Shaping a minibinder against a bacterial RNA polymerase sigma subunit

The starting design was a 63-residue minibinder that laid two helices against a mostly helical patch on its target, a bacterial RNA polymerase sigma subunit.

Target sequence: MSDEPDPLEAVYDELRRLAARRMASESAGHSLSPTALVHEAWARLAAGSVVWNDRNHFLRLAAVCMRRILVDHARRRGAAKRGGGTPGETLDDVAQPERSEELLALDEALGDMALERPDHARLVELRFFGGLSSDEAAQALGVSASTADRMWRYARGWLQIRIAGDITGDAGN

Starting binder sequence: MSKAEKIKKEVIKYYSELLEEAYNMQEEGLLSDEEFDELAESFREEAEAIIKFYEEVEKEFEQ

In silico complex, binder last:
Amino acid sequence: MSDEPDPLEAVYDELRRLAARRMASESAGHSLSPTALVHEAWARLAAGSVVWNDRNHFLRLAAVCMRRILVDHARRRGAAKRGGGTPGETLDDVAQPERSEELLALDEALGDMALERPDHARLVELRFFGGLSSDEAAQALGVSASTADRMWRYARGWLQIRIAGDITGDAGN
Amino acid sequence: MSKAEKIKKEVIKYYSELLEEAYNMQEEGLLSDEEFDELAESFREEAEAIIKFYEEVEKEFEQ
Repeated sequence: MSDEPDPLEAVYDELRRLAARRMASESAGHSLSPTALVHEAWARLAAGSVVWNDRNHFLRLAAVCMRRILVDHARRRGAAKRGGGTPGETLDDVAQPERSEELLALDEALGDMALERPDHARLVELRFFGGLSSDEAAQALGVSASTADRMWRYARGWLQIRIAGDITGDAGN
Repeated sequence: MSKAEKIKKEVIKYYSELLEEAYNMQEEGLLSDEEFDELAESFREEAEAIIKFYEEVEKEFEQ
């Protein structure tokens, strides 16, 4: 089947595509580029123990890495008073703390979700941070596509109520 | 902790319980996906409106 790429290439391409989409929907001047995000996640996976016999495990690790990178970036912007961070940053990055607060609120709410509904929290991590498709996330969780879709609808509503904001502000999700 | 924050927690709890009931109904086939989405959006809108109202009132009279 011509549509079945090497698992590493499929993950890299999907991470690159979704990272580009996520960063392009941000305001201009965001300091973390999509390329930097993908490359940092890839480097952590390549440096660690990568199990290629289990593509779903690989995708889950990639999602965790991307989440940590994005959250760490948001924390650094929230602590914008650090002295050595001026070179290489734009004024727009300093002027947009609301996006950092929204991501940190999402991460906190996702941690709370994980206490009561760990599979729902993992689904959000895979799709929102890891860029996995609905089908790939369903396969990684071992549930049907329809079950994963219902889980996603619930998790999104759950998070939106707690964050009082729009987690999925574009039509892509 | 401010009064508005306490109200926010209570509002979030209330609407989260309504959402869970809707989710259970969807799992039982009593709600369609579209009906669930409409309820979830309504719950978010109502929760946000109540929370915003109390936060605005508190700002005007406290700080």

The structures were models, and every verdict on binding was likewise a prediction drawn from the modeled interface, with nothing measured.

On the binder's first helix, I12 and S16 met target R162, Y15 leaned on I161, and L19 lay across Y154, G157, W158 and I161. Binder E20 formed a salt bridge with target R117, Y23 sat among R117, H120, R150 and Y154, and Q26 and E27 reached R150. From the second helix, binder D33, F36 and D37 gathered around target R153, while R44 rested against Q160. Each mutant was made from the current lead, initially this design, and compared with it.

E48M, on the second helix, left computed binding about the same. The glutamate had only grazed target A164, and methionine settled against it more fully. Elsewhere, binder D37 lost its packing against target R153, so the gain may have been offset. The replacement was not kept.

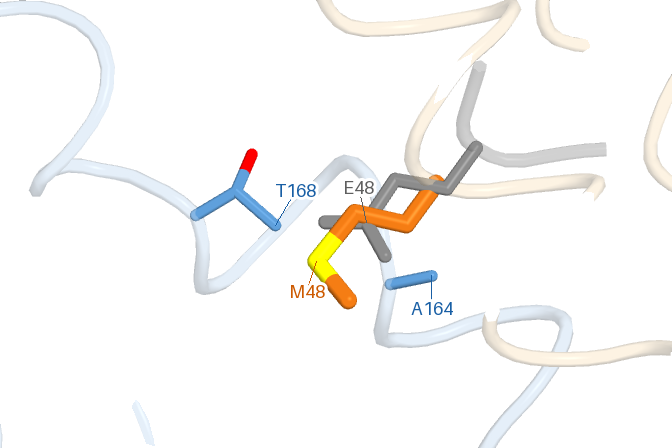
E48M beside target A164 and T168, with the old side chain in gray, the new one in orange and target residues in blue. Only one of the repeated predictions is pictured each time, with dashes for its possible hydrogen bonds; some don't hold up in repeat predictions, and the text doesn't count them.

With E20I, on the first helix, computed binding went down sharply. The glutamate had paired with the positive charge of target R117, which isoleucine cannot do, and the mutant could not be placed reliably on the target. This suggested that position 20 needed an acidic partner for the arginine.

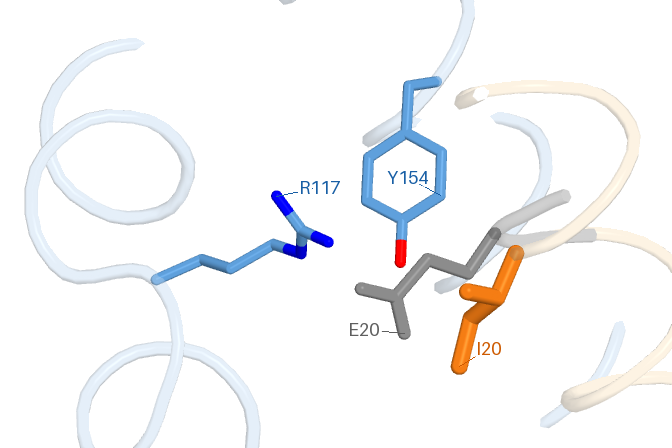
E20I shown with target R117 and Y154.

L19K ranked far lower than the current lead. Leucine had covered the largely nonpolar surface of target Y154, G157, W158 and I161, where the glycine's lack of a side chain allowed a close approach. The lysine mutant had no dependable bound arrangement, probably because burying a charge there meant stripping away its water without supplying a partner.

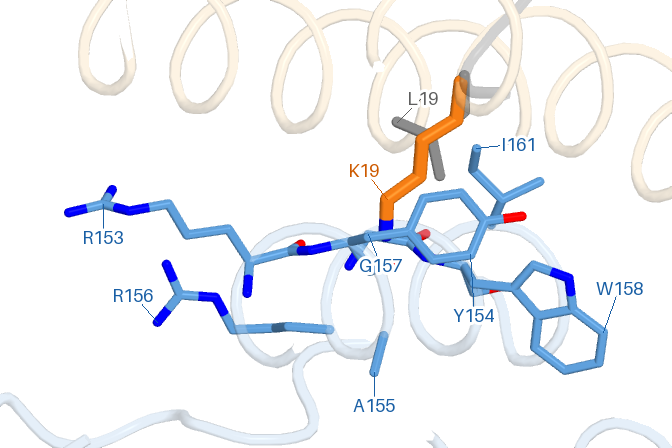
L19K laid onto the earlier design's pose, near target Y154, G157, W158 and I161.

The double mutant Y15R/D33S was computed to be strongly unfavorable. Binder Y15 had lain against target I161, while D33 had touched R153 and sat near the like charge of D149. No trustworthy complex emerged. Putting a charge beside the nonpolar I161 was a plausible cause, but the effects of the two replacements could not be separated.

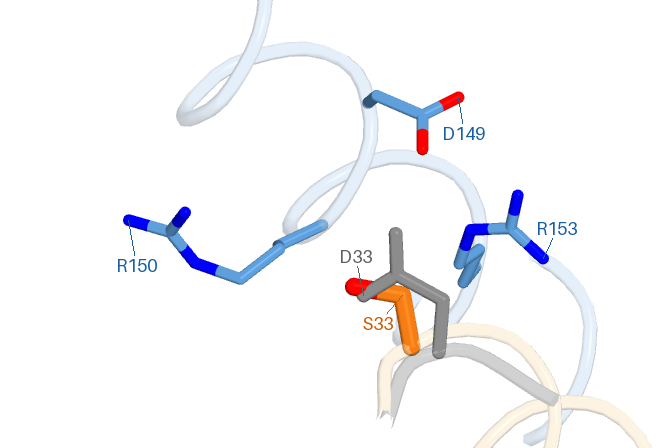
The D33S replacement laid onto the earlier design's pose, near target D149, R150 and R153.

Y23S/N24E, on the first helix, also ranked lower, and its placement was uncertain. The tyrosine had nestled among target R117, H120, R150 and Y154 and hydrogen bonded to H120, a space that serine is too small to fill. Binder N24 had made no lasting contact with the target. Losing the ring therefore seemed the likelier explanation, although neither replacement was tested alone.

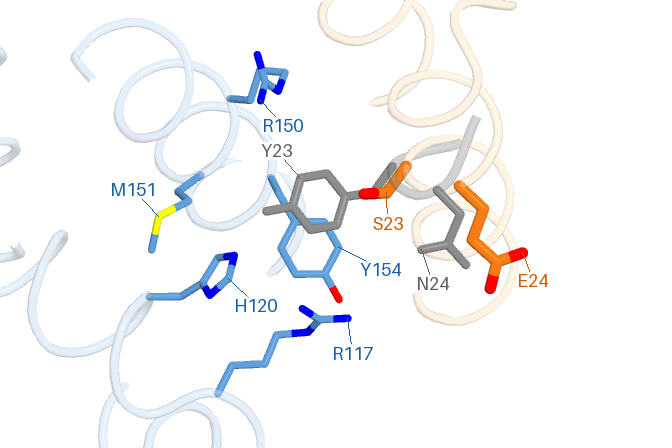
Y23S/N24E laid onto the earlier design's pose, near target R117, H120, R150 and Y154.

With R44L, on the second helix, computed binding went up. Arginine had rested against target Q160, whereas leucine kept that contact and also reached I161. A branched hydrocarbon presumably suited the isoleucine better than a long side chain with a charged tip. This mutant became the current lead.

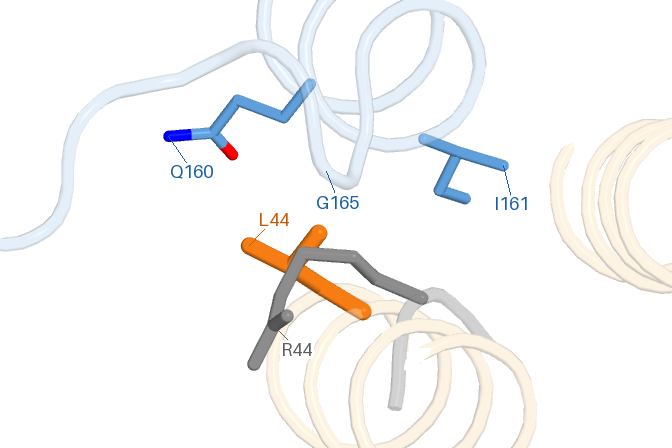
R44L beside target Q160 and I161.

I12W was expected to reduce affinity. Isoleucine had lain along target R162, and tryptophan spread onto W158 and I161 as well, but binder L19 lost its contact with I161. The large ring may have crowded a part of the interface that already fitted, so isoleucine stayed.

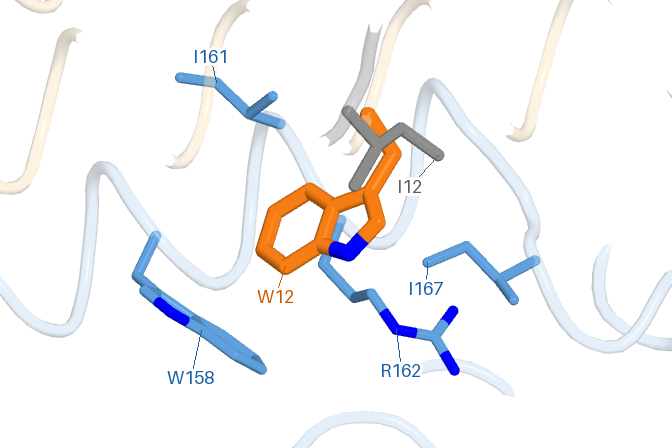
I12W among target W158, I161 and R162.

Computed binding fell steeply with D37E. The aspartate on the second helix had formed a salt bridge with target R153, and with glutamate the model no longer settled on a credible complex. Since the charge was unchanged, the extra methylene may have put the carboxylate in the wrong place, though the size of the drop was hard to explain from contacts.

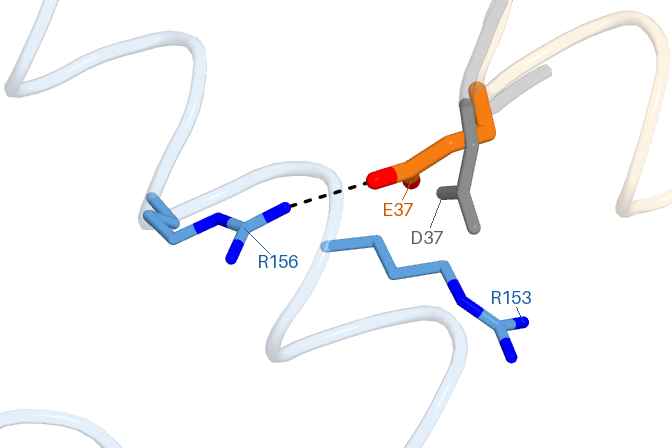
D37E shown with target R153 and R156.

I12E was computed to be highly unfavorable. An acid beside target R162 could in principle form a salt bridge, yet this mutant yielded no reliable docking. The isoleucine had probably been using the hydrocarbon stem of the arginine as a surface. Together with the tryptophan result, this pointed to a nonpolar side chain of moderate size at position 12.

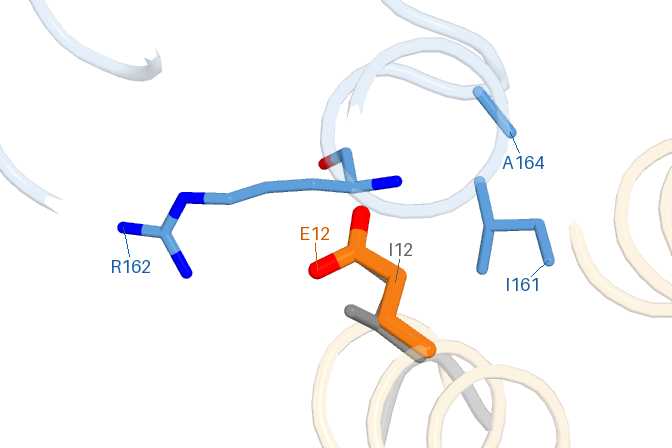
I12E near target I161, R162 and A164.

E20D/L44K ranked below the current lead. Aspartate at binder position 20 preserved the salt bridge to target R117 and added a hydrogen bond to Y154. Lysine at 44 touched Q160 but gave up I161, much like the original arginine. That loss was the more obvious suspect, although the pairing left it unproven, and both replacements were dropped.

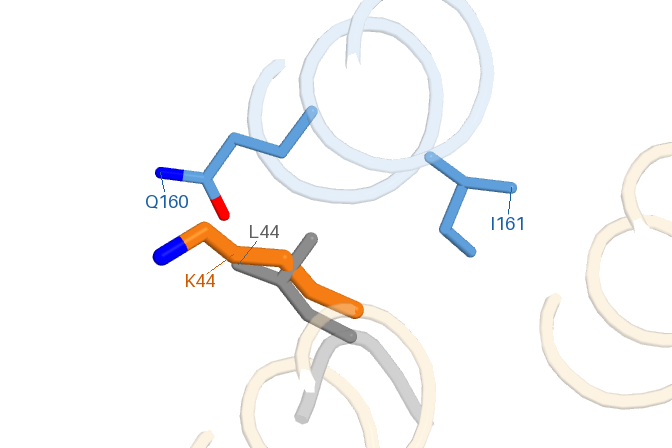
The L44K replacement beside target Q160 and I161.

S16L, on the first helix, was expected to enhance affinity. The serine, hydrogen bonded to target R162 in the starting model, merely brushed I161 in the current lead. Leucine fitted against both W158 and I161, and covering this nonpolar surface apparently outweighed the contact that binder L19 lost with I161. The current lead now carried S16L/R44L.

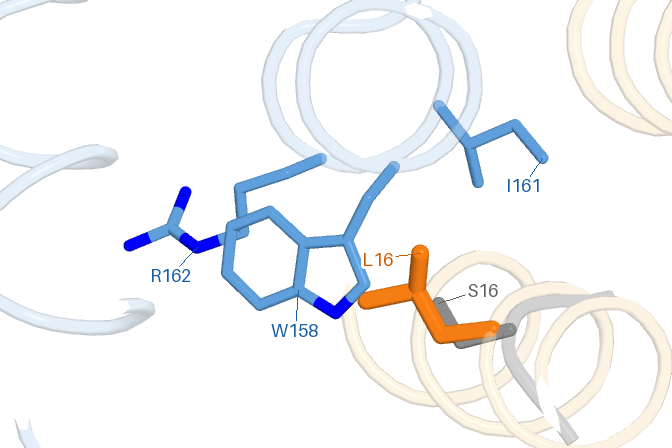
S16L next to target W158, I161 and R162.

With L16F, computed binding went down. Phenylalanine retained the contacts with target W158 and I161 and added R162, while binder E27 regained a salt bridge with target R150. These contacts did not explain the decline. The rigid ring may simply have fitted less comfortably than leucine, which was retained.

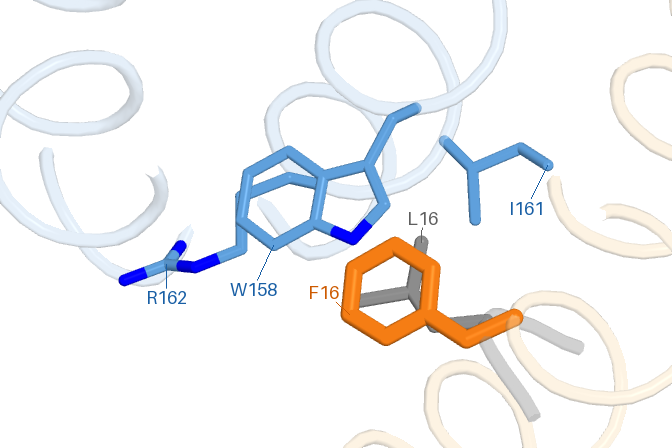
L16F among target W158, I161 and R162.

L18K/E20D, on the first helix, was computed to be favorable. Neither leucine nor lysine at binder position 18 made a persistent contact with the target. Aspartate at 20 held the salt bridge to target R117 and also lay against Y154 and hydrogen bonded to it. The shorter acid thus offered the visible explanation, but lysine might have helped by replacing a nonpolar side chain away from the interface. Both were carried forward into the current lead.

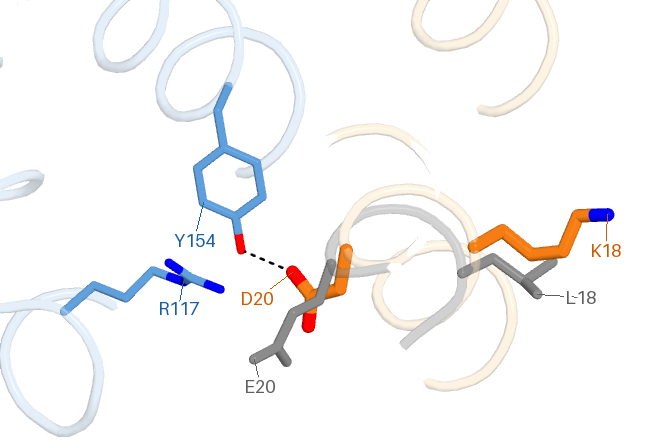
L18K/E20D shown with target R117 and Y154.

K52R made no appreciable difference to computed binding. Neither side chain at this second-helix position engaged the target consistently, and the exchange preserved the positive charge, so there was little for the interface to respond to. Lysine stayed.

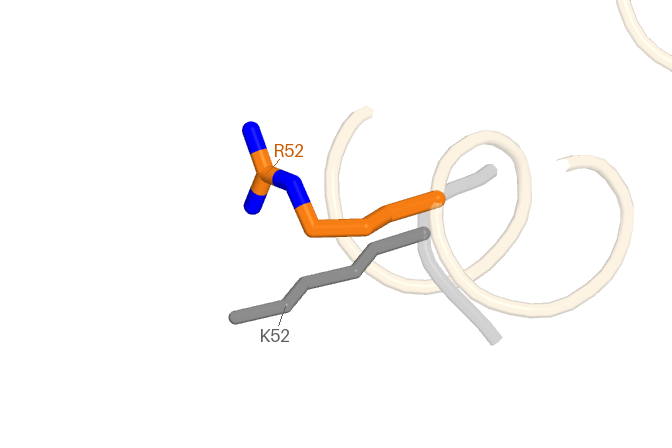
K52R, with no target residue close enough to be drawn.

L16E/D20E ranked lower. Glutamate at binder position 16 still touched target W158 and formed a salt bridge with R162, but it let go of I161. Glutamate at 20 kept R117 and lost Y154, and binder I51 lost a contact it had been making with target A164. Either replacement could have contributed, and neither was kept.

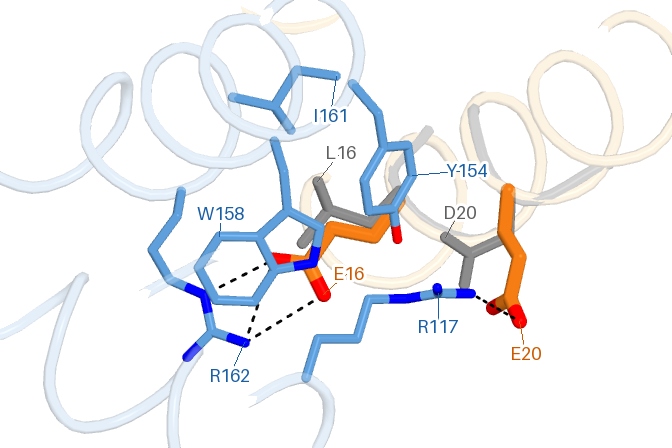
L16E/D20E with target R117, Y154, W158, I161 and R162.

L16E alone was also expected to reduce affinity, so this replacement was enough to cause a decline. It again traded target I161 for a salt bridge with R162, and binder I51 again left A164. New hydrogen bonds from binder K8 and E55 to the backbone of target G165 and G169 did not make up the difference. Nonpolar coverage at position 16 appeared to be worth more than an ion pair.

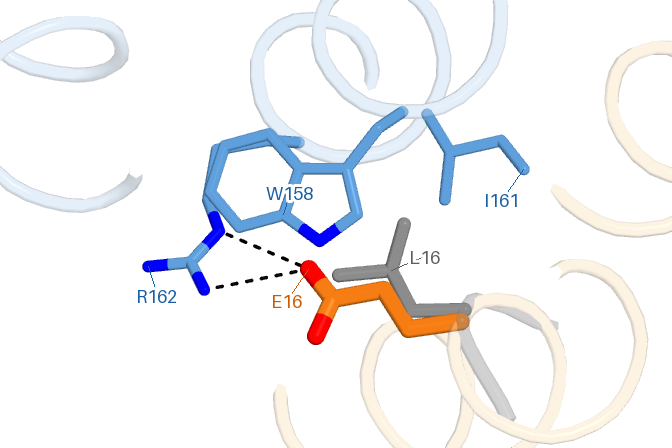
L16E beside target W158, I161 and R162.

D33N ranked level with the current lead. Asparagine on the second helix turned the like-charge approach to target D149 into a hydrogen bond and stayed against R153, while binder I51 lost its contact with A164. Removing the acid may have relieved repulsion from D149 at the price of attraction to nearby arginines. The replacement was not adopted.

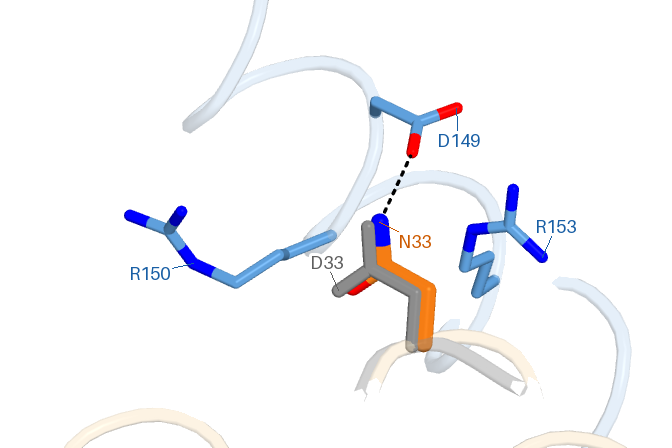
D33N among target D149, R150 and R153.

The best design overall was therefore S16L/L18K/E20D/R44L. Its predicted binding ranked far higher than that of the starting design, and its interface was modeled with confidence.

Final binder sequence: MSKAEKIKKEVIKYYLEKLDEAYNMQEEGLLSDEEFDELAESFLEEAEAIIKFYEEVEKEFEQ

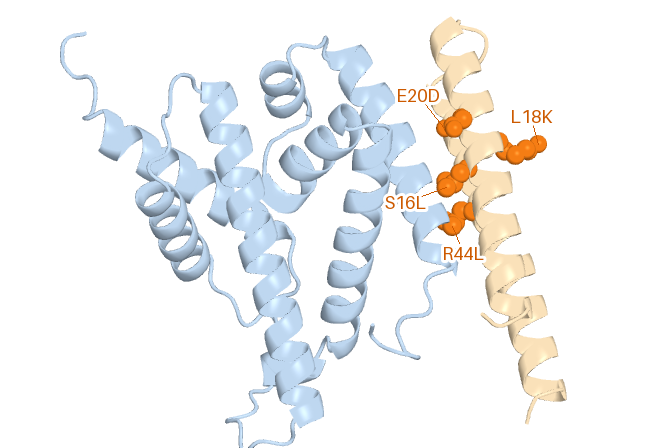
The whole final complex, with the target in pale blue, the binder in pale orange and the side chains that differ from the start as orange spheres.

Taken together, the predictions favored medium-sized nonpolar side chains along the target surface from Y154 to R162. Binder L19 covered Y154, G157 and W158, L16 covered W158 and I161, L44 met Q160 and I161, and I12 lay along R162. Binder Y15 also leaned on I161, while K8 and I51 touched target G165 and A164 at the edge.

Around the target's arginines, the predictions favored well-placed acids flanked by aromatic rings. Target R117 called for an acid at binder position 20, with aspartate also reaching Y154, and R153 called specifically for aspartate at 37. Binder Y23 filled the space by target H120 and R150, and F36 lay against R153 and Y154, although the tyrosine was changed only in a pair and the phenylalanine never. Positions 33, 48 and 52 tolerated the single replacements tried without a computed gain.

The predictions argued against charges at binder positions 12, 16 and 19, against large aromatic rings at 12 and 16, and against removing the acid at 20 or lengthening the one at 37. Additional contacts, even salt bridges, did not by themselves raise predicted affinity, and this target appeared to favor side chains whose size and polarity matched the surface beneath them.